User: How does a binder cover an exposed, greasy patch while accommodating the charged side chains around it? My target is a polyketide cyclase/dehydrase from Nocardiaceae, and I have a 74-residue minibinder.

Target: MAKTLRTEESIMIARPVADVFEYMSNPDNALAWNGNVVDYNLESGKPDEVGSVTSFTAKVAGFKLEATEELTDYQANKRLGFRSVKSKVGYDRELDFAVDGEHTRVTWVSEAEAGTGVFKFADPIVQKLHAHDVRSSLEKAKTILEA

Starting binder: RKLQSPEEAERVREQADEGLAEYRETGELEEAHNLLSEYADPNQVEFLRSLADEGEHADAAELIEHLAFFVLDQ

The two are predicted to dock like this:
Amino acid sequence: MAKTLRTEESIMIARPVADVFEYMSNPDNALAWNGNVVDYNLESGKPDEVGSVTSFTAKVAGFKLEATEELTDYQANKRLGFRSVKSKVGYDRELDFAVDGEHTRVTWVSEAEAGTGVFKFADPIVQKLHAHDVRSSLEKAKTILEA
Amino acid sequence: RKLQSPEEAERVREQADEGLAEYRETGELEEAHNLLSEYADPNQVEFLRSLADEGEHADAAELIEHLAFFVLDQ
């Protein structure tokens, strides 16, 4: 099994899960909150359809990544899962949504291949930078949703 | 921003070396911040400052190297 860089970050958003999920699951909103991406385009399928494909350009851990990802799991108000299809770095990522009173706990989990292709090293700083970027994106979503 | 010439890339490399040396010798981020504010994501520059402010000097130096590498590799 290839070595992976795993990131897990959570925040609490003071909004109902349906509102949080609806906002964060819509690819049209991705550029507003997901600070890692500079474009994000649904290429085929629908946003709630497993197998739908989205292309994007992102900065991940300090490098430019042009990739295509597939929606692999869609559970309304609970979970989104994605897997890279065309990418120099293979990855899986998911967003989990949990009801916590009148709030929503959002958890981002991602695992990316380390030490392959253009990413020849798995420095601890790479994981820390990615974790920081993810947390910043989640905080941006929180700010937008709670406005 | 993107590098626009080999001459710009050479200046960036020099600034990165100077910024890393400054940080390792003095704990100051002046040169590294000037360079990375121009070329790197602002969120990543903020992370660098937080590492330095928290006394995580090895991590901060490693981050300067990492970000400079990716600026130059574009």
């Amino acid at each position: 099994m290839a070595k992976t860089l795993r990131t897990e970050e959570s925040i609490m958003i003071a909004r109902p899960v349906a509102d949080v999920f609806e906002y964060m699951s819509n690819p049209d909103n991705a550029l507003a909150w997901n600070g890692n991406v500079v474009d994000y385009n649904l290429e085929s399928g629908k946003p709630d359809e497993v197998g739908s494909v989205t292309s994007f350009t992102a900065k991940v851990a300090g490098f430019k990544l042009e990739a295509t990802e597939e929606l692999t799991d869609y559970q309304a108000n609970k979970r989104l899962g994605f897997r890279s299809v065309k990418s120099k770095v293979g990855y899986d990522r998911e967003l989990d949504f949990a009801v916590d009173g009148e709030h929503t706990r959002v958890t981002w989990v991602s695992e990316a291949e380390a030490g392959t292709g253009v990413f020849k090293f798995a420095d601890p700083i790479v994981q820390k930078l990615h974790a920081h970027d993810v947390r910043s994106s989640l905080e941006k979503a929180k700010t937008i949703l709670e406005a | 921003r993107k590098l626009q010439s080999p001459e710009e890339a050479e200046r960036v490399r020099e600034q990165a070396d100077e910024g890393l040396a400054e940080y390792r010798e003095t704990g100051e981020l002046e040169e590294a911040h000037n360079l990375l504010s121009e070329y790197a994501d602002p969120n990543q520059v903020e992370f660098l400052r937080s590492l330095a402010d928290e006394g995580e000097h090895a991590d901060a130096a490693e981050l300067i190297e990492h970000l400079a590498f990716f600026v130059l590799d574009q």

Advisor: It has to fit nonpolar surfaces together without burying polar groups that lack partners. Here the binder's third and fourth helices face the target's helical Ile125, Val126 and Leu129, bordered by Lys128, His132 and Asp133, with Phe63 on a nearby strand. All structures and binding outcomes discussed here are computed, not measured.

User: What is your verdict on E62A: a help, a hindrance, or neither?

Advisor: Neither, by prediction. The binder's Glu62, in helix 4, rests against target Ile125, near the like charge of target Asp123. Alanine removes that possible repulsion and keeps the Ile125 contact, with no net benefit.

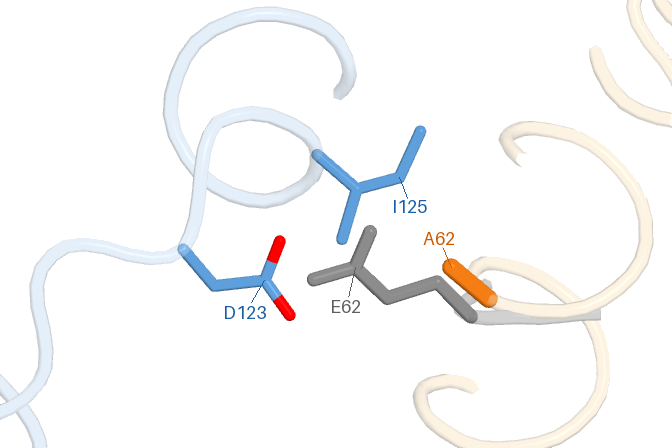
E62A beside target Asp123 and Ile125, with the old side chain gray, the new one orange and target residues blue. Here and below, any dashes link polar atoms that lie close in one sampled model; the description keeps to bonds found in a majority of the models.

User: Does L63P make this a better binder?

Advisor: No, it is predicted to be far worse. Binder Leu63, in helix 4, nestles against target Ile125 and Leu129. Proline yields no reliable binding pose, probably because it both removes that hydrophobic fit and disrupts the helix.

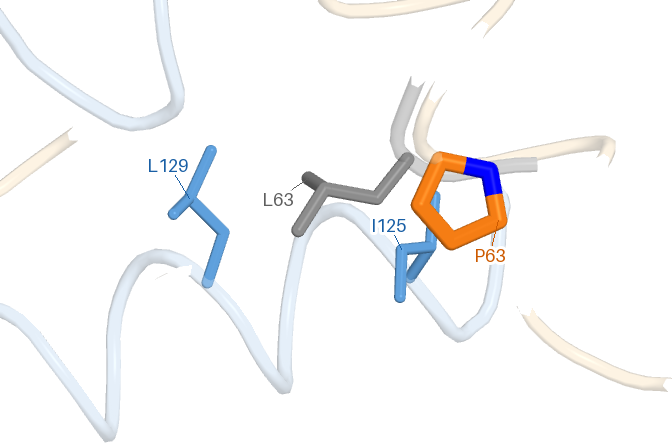
L63P laid onto the earlier design's pose, with target Ile125 and Leu129.

User: Does N43E/F47S bind more tightly or more loosely than the best design so far?

Advisor: More loosely, the predictions say. In binder helix 3, Asn43 hydrogen-bonds to target His132, Asp133 and Ser136, while Phe47 covers target Lys128, Leu129 and His132. The mutant's placement is uncertain. Glutamate may repel Asp133, and serine gives up the ring, but this pair cannot separate those effects.

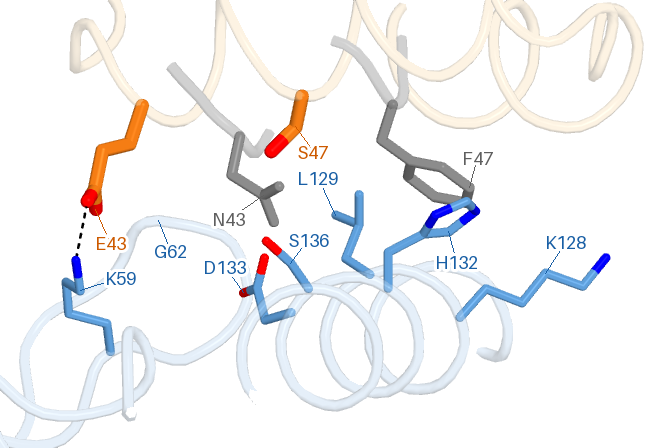
N43E/F47S with target residues including Lys128, Leu129, His132, Asp133 and Ser136.

User: Would ordering E62P give me a better binder?

Advisor: No, expect a far worse one. The contact with target Ile125 gives way to an unsettled pose. Since alanine is tolerated here, the likely problem is the backbone: proline lacks the amide hydrogen that a helix uses to hold its turns together.

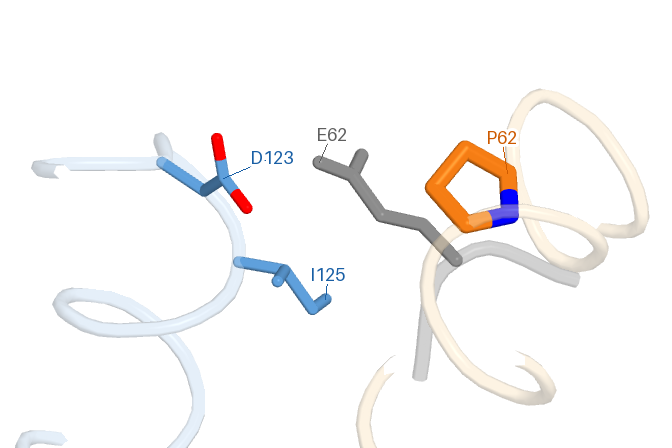
E62P laid onto the earlier design's pose, with target Asp123 and Ile125.

User: Is binding diminished in the H66W mutant?

Advisor: No, predicted binding is about the same. Binder His66, in helix 4, hydrogen-bonds to the backbone of target Ala61 and touches target Ile125 and Val126. Tryptophan loses the bond but contacts those residues plus target Phe63 and Val118, so the added surface may just repay the loss.

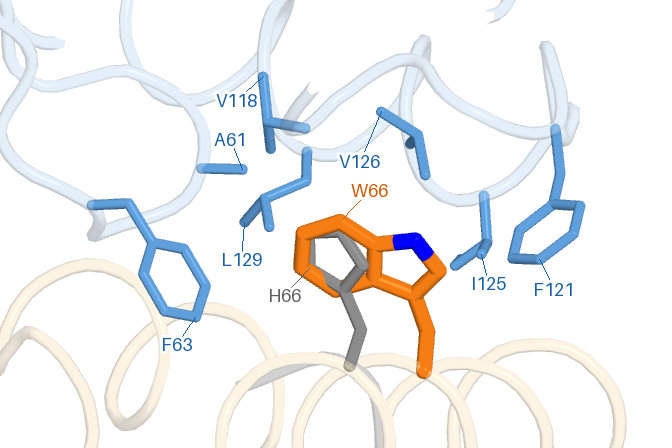
H66W among target residues including Ala61, Phe63, Val118, Ile125 and Val126.

User: Is F47D a help, a hindrance, or neither?

Advisor: A predicted hindrance. Without the ring lying across target Lys128, Leu129 and His132, the binder has no well-defined position. Aspartate could in principle pair with lysine, but a short, charged group probably makes a poor cover for leucine.

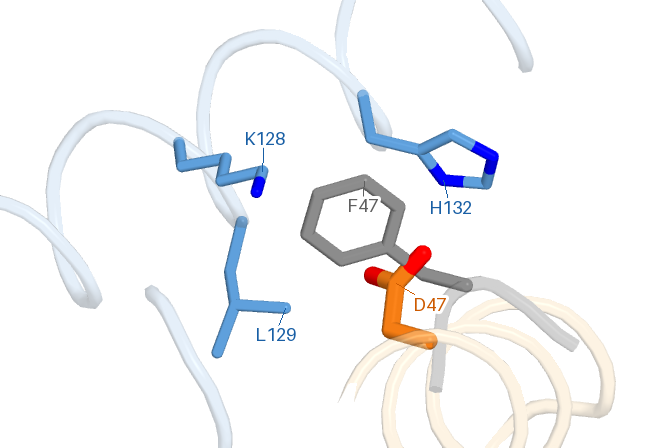
F47D with target Lys128, Leu129 and His132.

User: Does L63R improve the binder?

Advisor: No, it is computed to be much worse. Leucine's fit against target Ile125 and Leu129 is replaced by no dependable arrangement. Arginine is long and charged, and presumably suits neither the space nor its nonpolar lining.

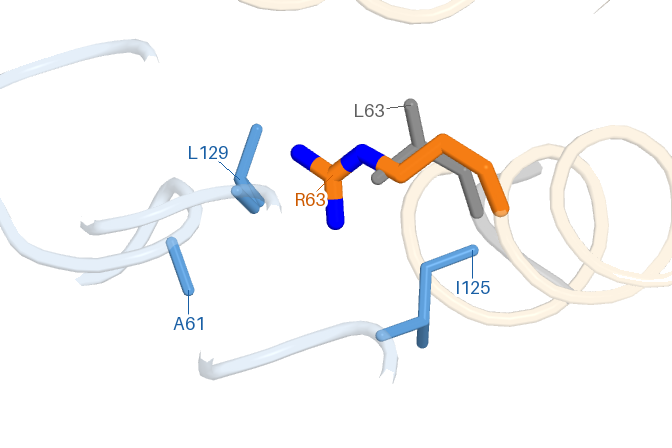
L63R with target Ala61, Ile125 and Leu129.

User: Does Y39W bind more tightly or more loosely?

Advisor: Neither; it is predicted to bind about as well. Position 39, in binder helix 2, makes no lasting target contact with either ring. Binder Asn43 gains a hydrogen bond to target His132, but the starting sequence remains the best design so far.

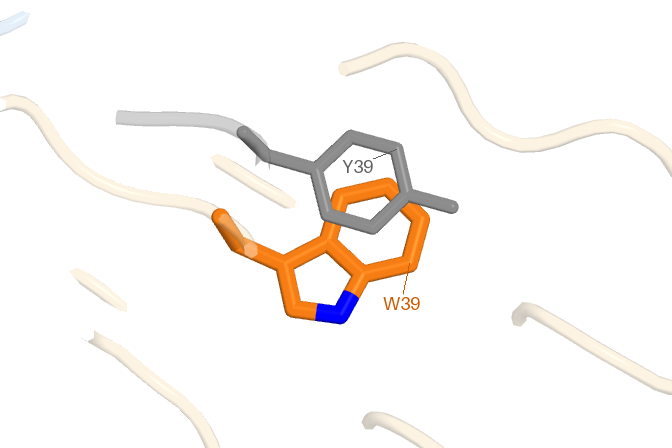
Y39W, with no target residue close enough to be drawn.

User: Would ordering F47S alone give me a better binder?

Advisor: No, a worse one, by prediction. Removing the ring from target Lys128, Leu129 and His132 leaves the pose uncertain even with binder Asn43 intact. Neutral serine and charged aspartate both do worse, suggesting that the broad nonpolar surface is what matters.

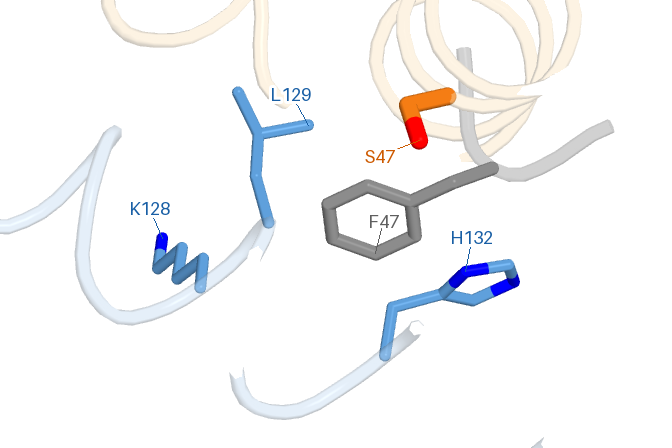
F47S with target Lys128, Leu129 and His132.

User: Is binding diminished with Q44H?

Advisor: No, predicted binding is enhanced. Binder Gln44, in helix 3, leans on target Leu129. Histidine keeps that contact and adds a hydrogen bond to target Asp133, while binder Asn43 gains one to target His132. A polar ring plausibly suits this boundary between greasy and charged surface. Q44H is carried forward.

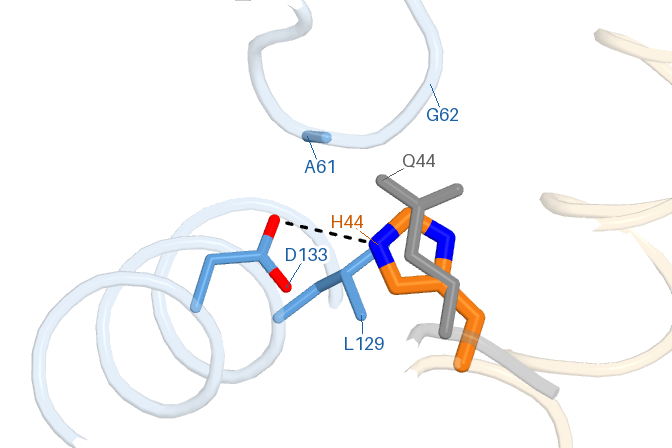
Q44H with target Ala61, Gly62, Leu129 and Asp133.

User: On that background, does H66I help, hinder, or neither?

Advisor: Neither, really, as modelled. Isoleucine loses the hydrogen bond to the target's Ala61 backbone and only grazes target Ile125 and Val126. Binder Asp59 also stops pressing against target Lys128. As with tryptophan, histidine's bond appears dispensable.

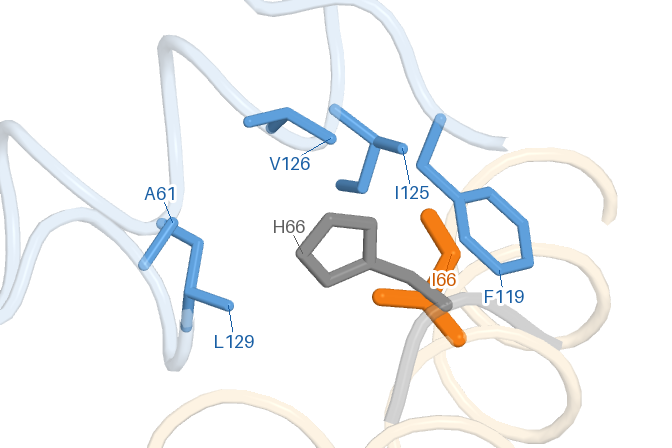
H66I with target residues including Ala61, Ile125 and Val126.

User: Does E62T make it a better binder?

Advisor: No, the prediction is worse. Threonine keeps the contact with target Ile125 and removes the like charge near target Asp123. Binder Asp59 loses its packing against target Lys128, but that also happens harmlessly with H66I, so the contacts explain little. Unlike alanine, threonine branches next to the backbone, which may strain this turn of helix.

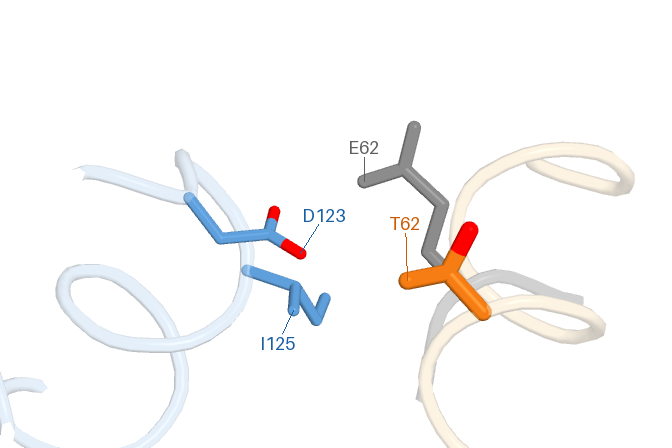
E62T with target Asp123 and Ile125.

User: Does D73H bind more tightly or more loosely than the best design so far?

Advisor: More tightly, according to the predictions. Neither residue at this position in binder helix 4 touches the target consistently, although binder His66 now meets target Phe63. The effect may be indirect, perhaps from removing a negative charge near the helix's C-terminal end, where it is generally unfavorable. D73H is kept alongside Q44H.

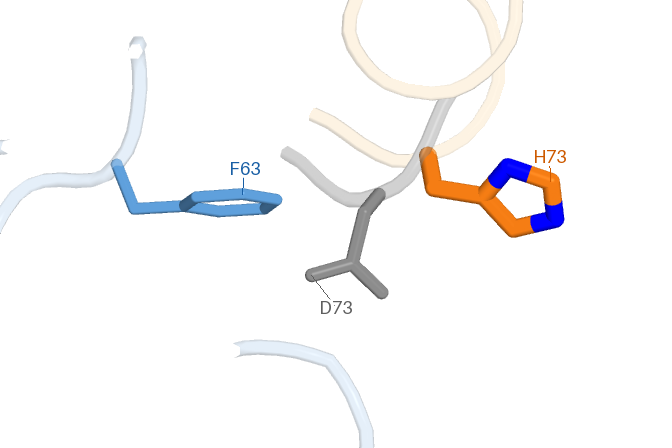
D73H with target Phe63.

User: Would ordering L63F give me a better binder than I have now?

Advisor: No, a far worse one is expected. Where leucine fits against target Ile125 and Leu129, phenylalanine gives no convincing complex. Being hydrophobic is apparently not enough here, and the rigid ring may be too bulky.

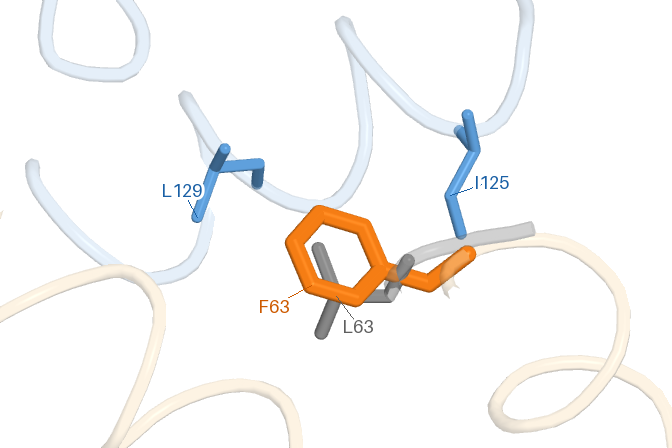
L63F with target Ile125 and Leu129.

User: Is binding diminished with F69V?

Advisor: No, computed binding is essentially unchanged. Binder Phe69, in helix 4, touches target Phe63, whereas the shorter valine has no stable target contact. That ring contact seems to contribute little, but with nothing gained, Phe69 stays.

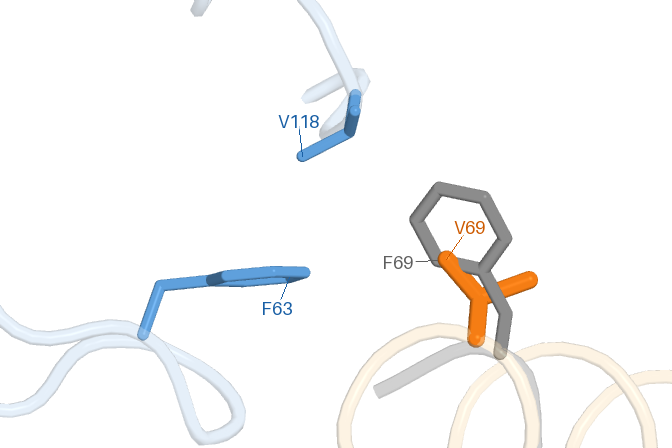
F69V with target Phe63 and Val118.

User: What is your verdict on E62D/F70V?

Advisor: A large predicted help. In binder helix 4, Asp62 still touches target Ile125, and Val70 meets target Gly62 and Phe63 as phenylalanine does. Binder Gln74 gains a hydrogen bond to the Gly62 backbone, binder His66 trades target Phe63 for Val126, and binder Asn43 loses its backbone hydrogen bond to target His132. The smaller valine may let the helix end settle against the target's loop, though neither mutation is tested alone. Both are carried forward.

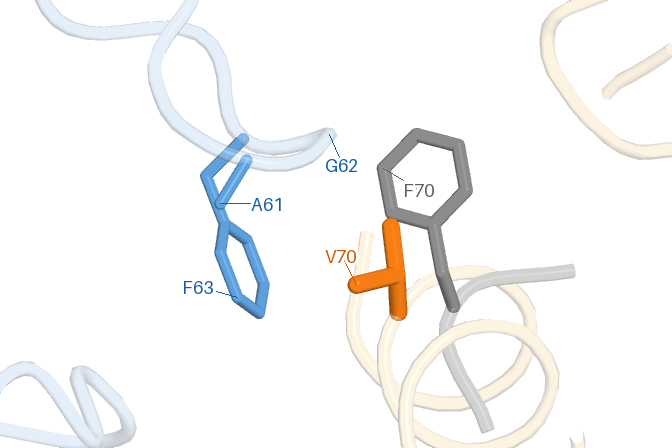
F70V with target Ala61, Gly62 and Phe63.

User: Does E31A make this a better binder?

Advisor: No, it is predicted to be no different. Neither glutamate nor alanine at this spot in binder helix 2 holds a target contact. Binder His66 regains target Phe63 while binder Gln74 loses its bond to target Gly62, changes that may be minor or may cancel.

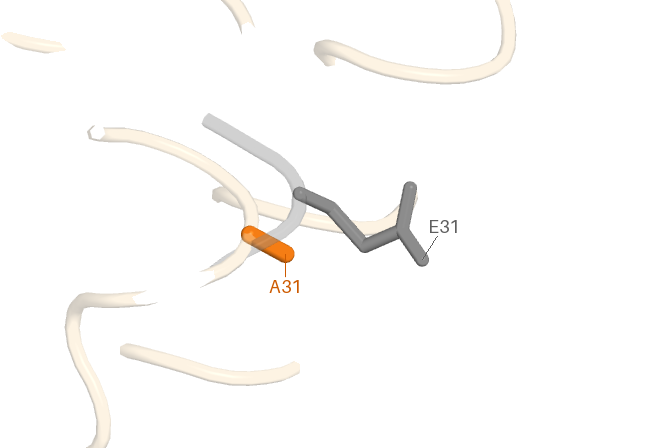
E31A, with no target residue near enough to be drawn.

User: Does D62S bind more tightly or more loosely?

Advisor: Neither; modelled binding is about equal. Serine touches target Ile125 as aspartate does, so a negative charge seems unnecessary here. Binder Gln74 again loses its bond to target Gly62, suggesting that this bond alone does not explain the gain from E62D/F70V. Asp62 stays.

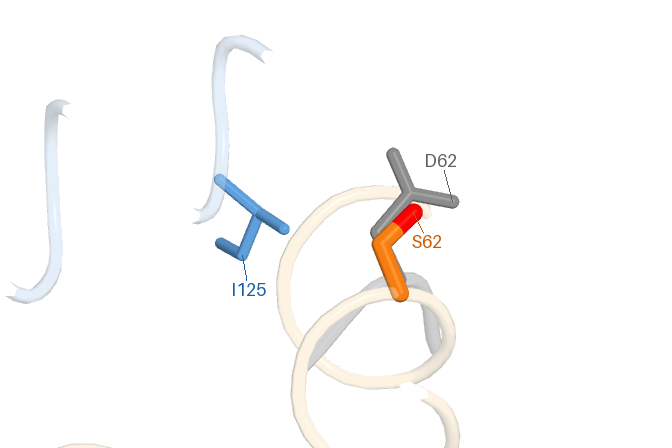
D62S with target Ile125.

User: Which design is best overall, and what does this target want from a binder?

Advisor: The best is Q44H/E62D/F70V/D73H, which has a confidently modelled interface and is predicted to bind far better than the start.

Its sequence: RKLQSPEEAERVREQADEGLAEYRETGELEEAHNLLSEYADPNHVEFLRSLADEGEHADAADLIEHLAFVVLHQ

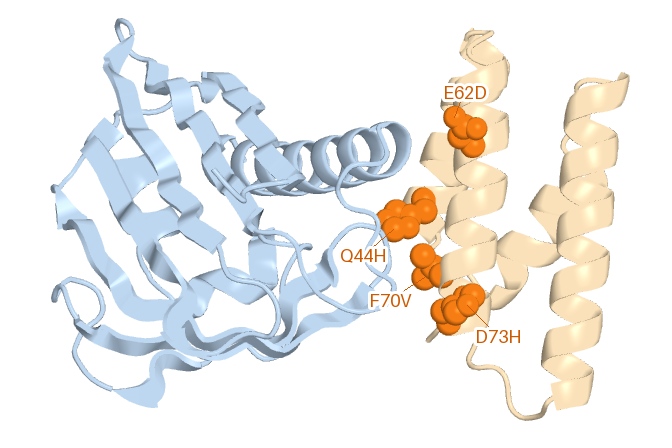
The whole final complex, with the target pale blue, the binder pale orange and side chains that differ from the start as orange spheres.

The predictions favor a well-fitted nonpolar cover for the target's helix: binder Leu63 against target Ile125 and Leu129, and binder Phe47 across target Leu129 and His132. At the polar rim they favor histidine at binder position 44, bonding to target Asp133. Binder Asn43 also bonds to that rim, and binder Asp59 forms a salt bridge with target Lys128, though neither contribution is isolated.

Toward the target's Gly62 and Phe63, the favored binder has a compact valine at 70, tested only together with Asp62, and histidine in place of aspartate at 73. Binder positions 31, 39, 66 and 69 tolerate the replacements tried, and 62 accepts alanine, serine or an acidic side chain.

The predictions argue against proline at binder positions 62 and 63, threonine at 62, arginine or phenylalanine at 63, and small polar or acidic side chains at 47.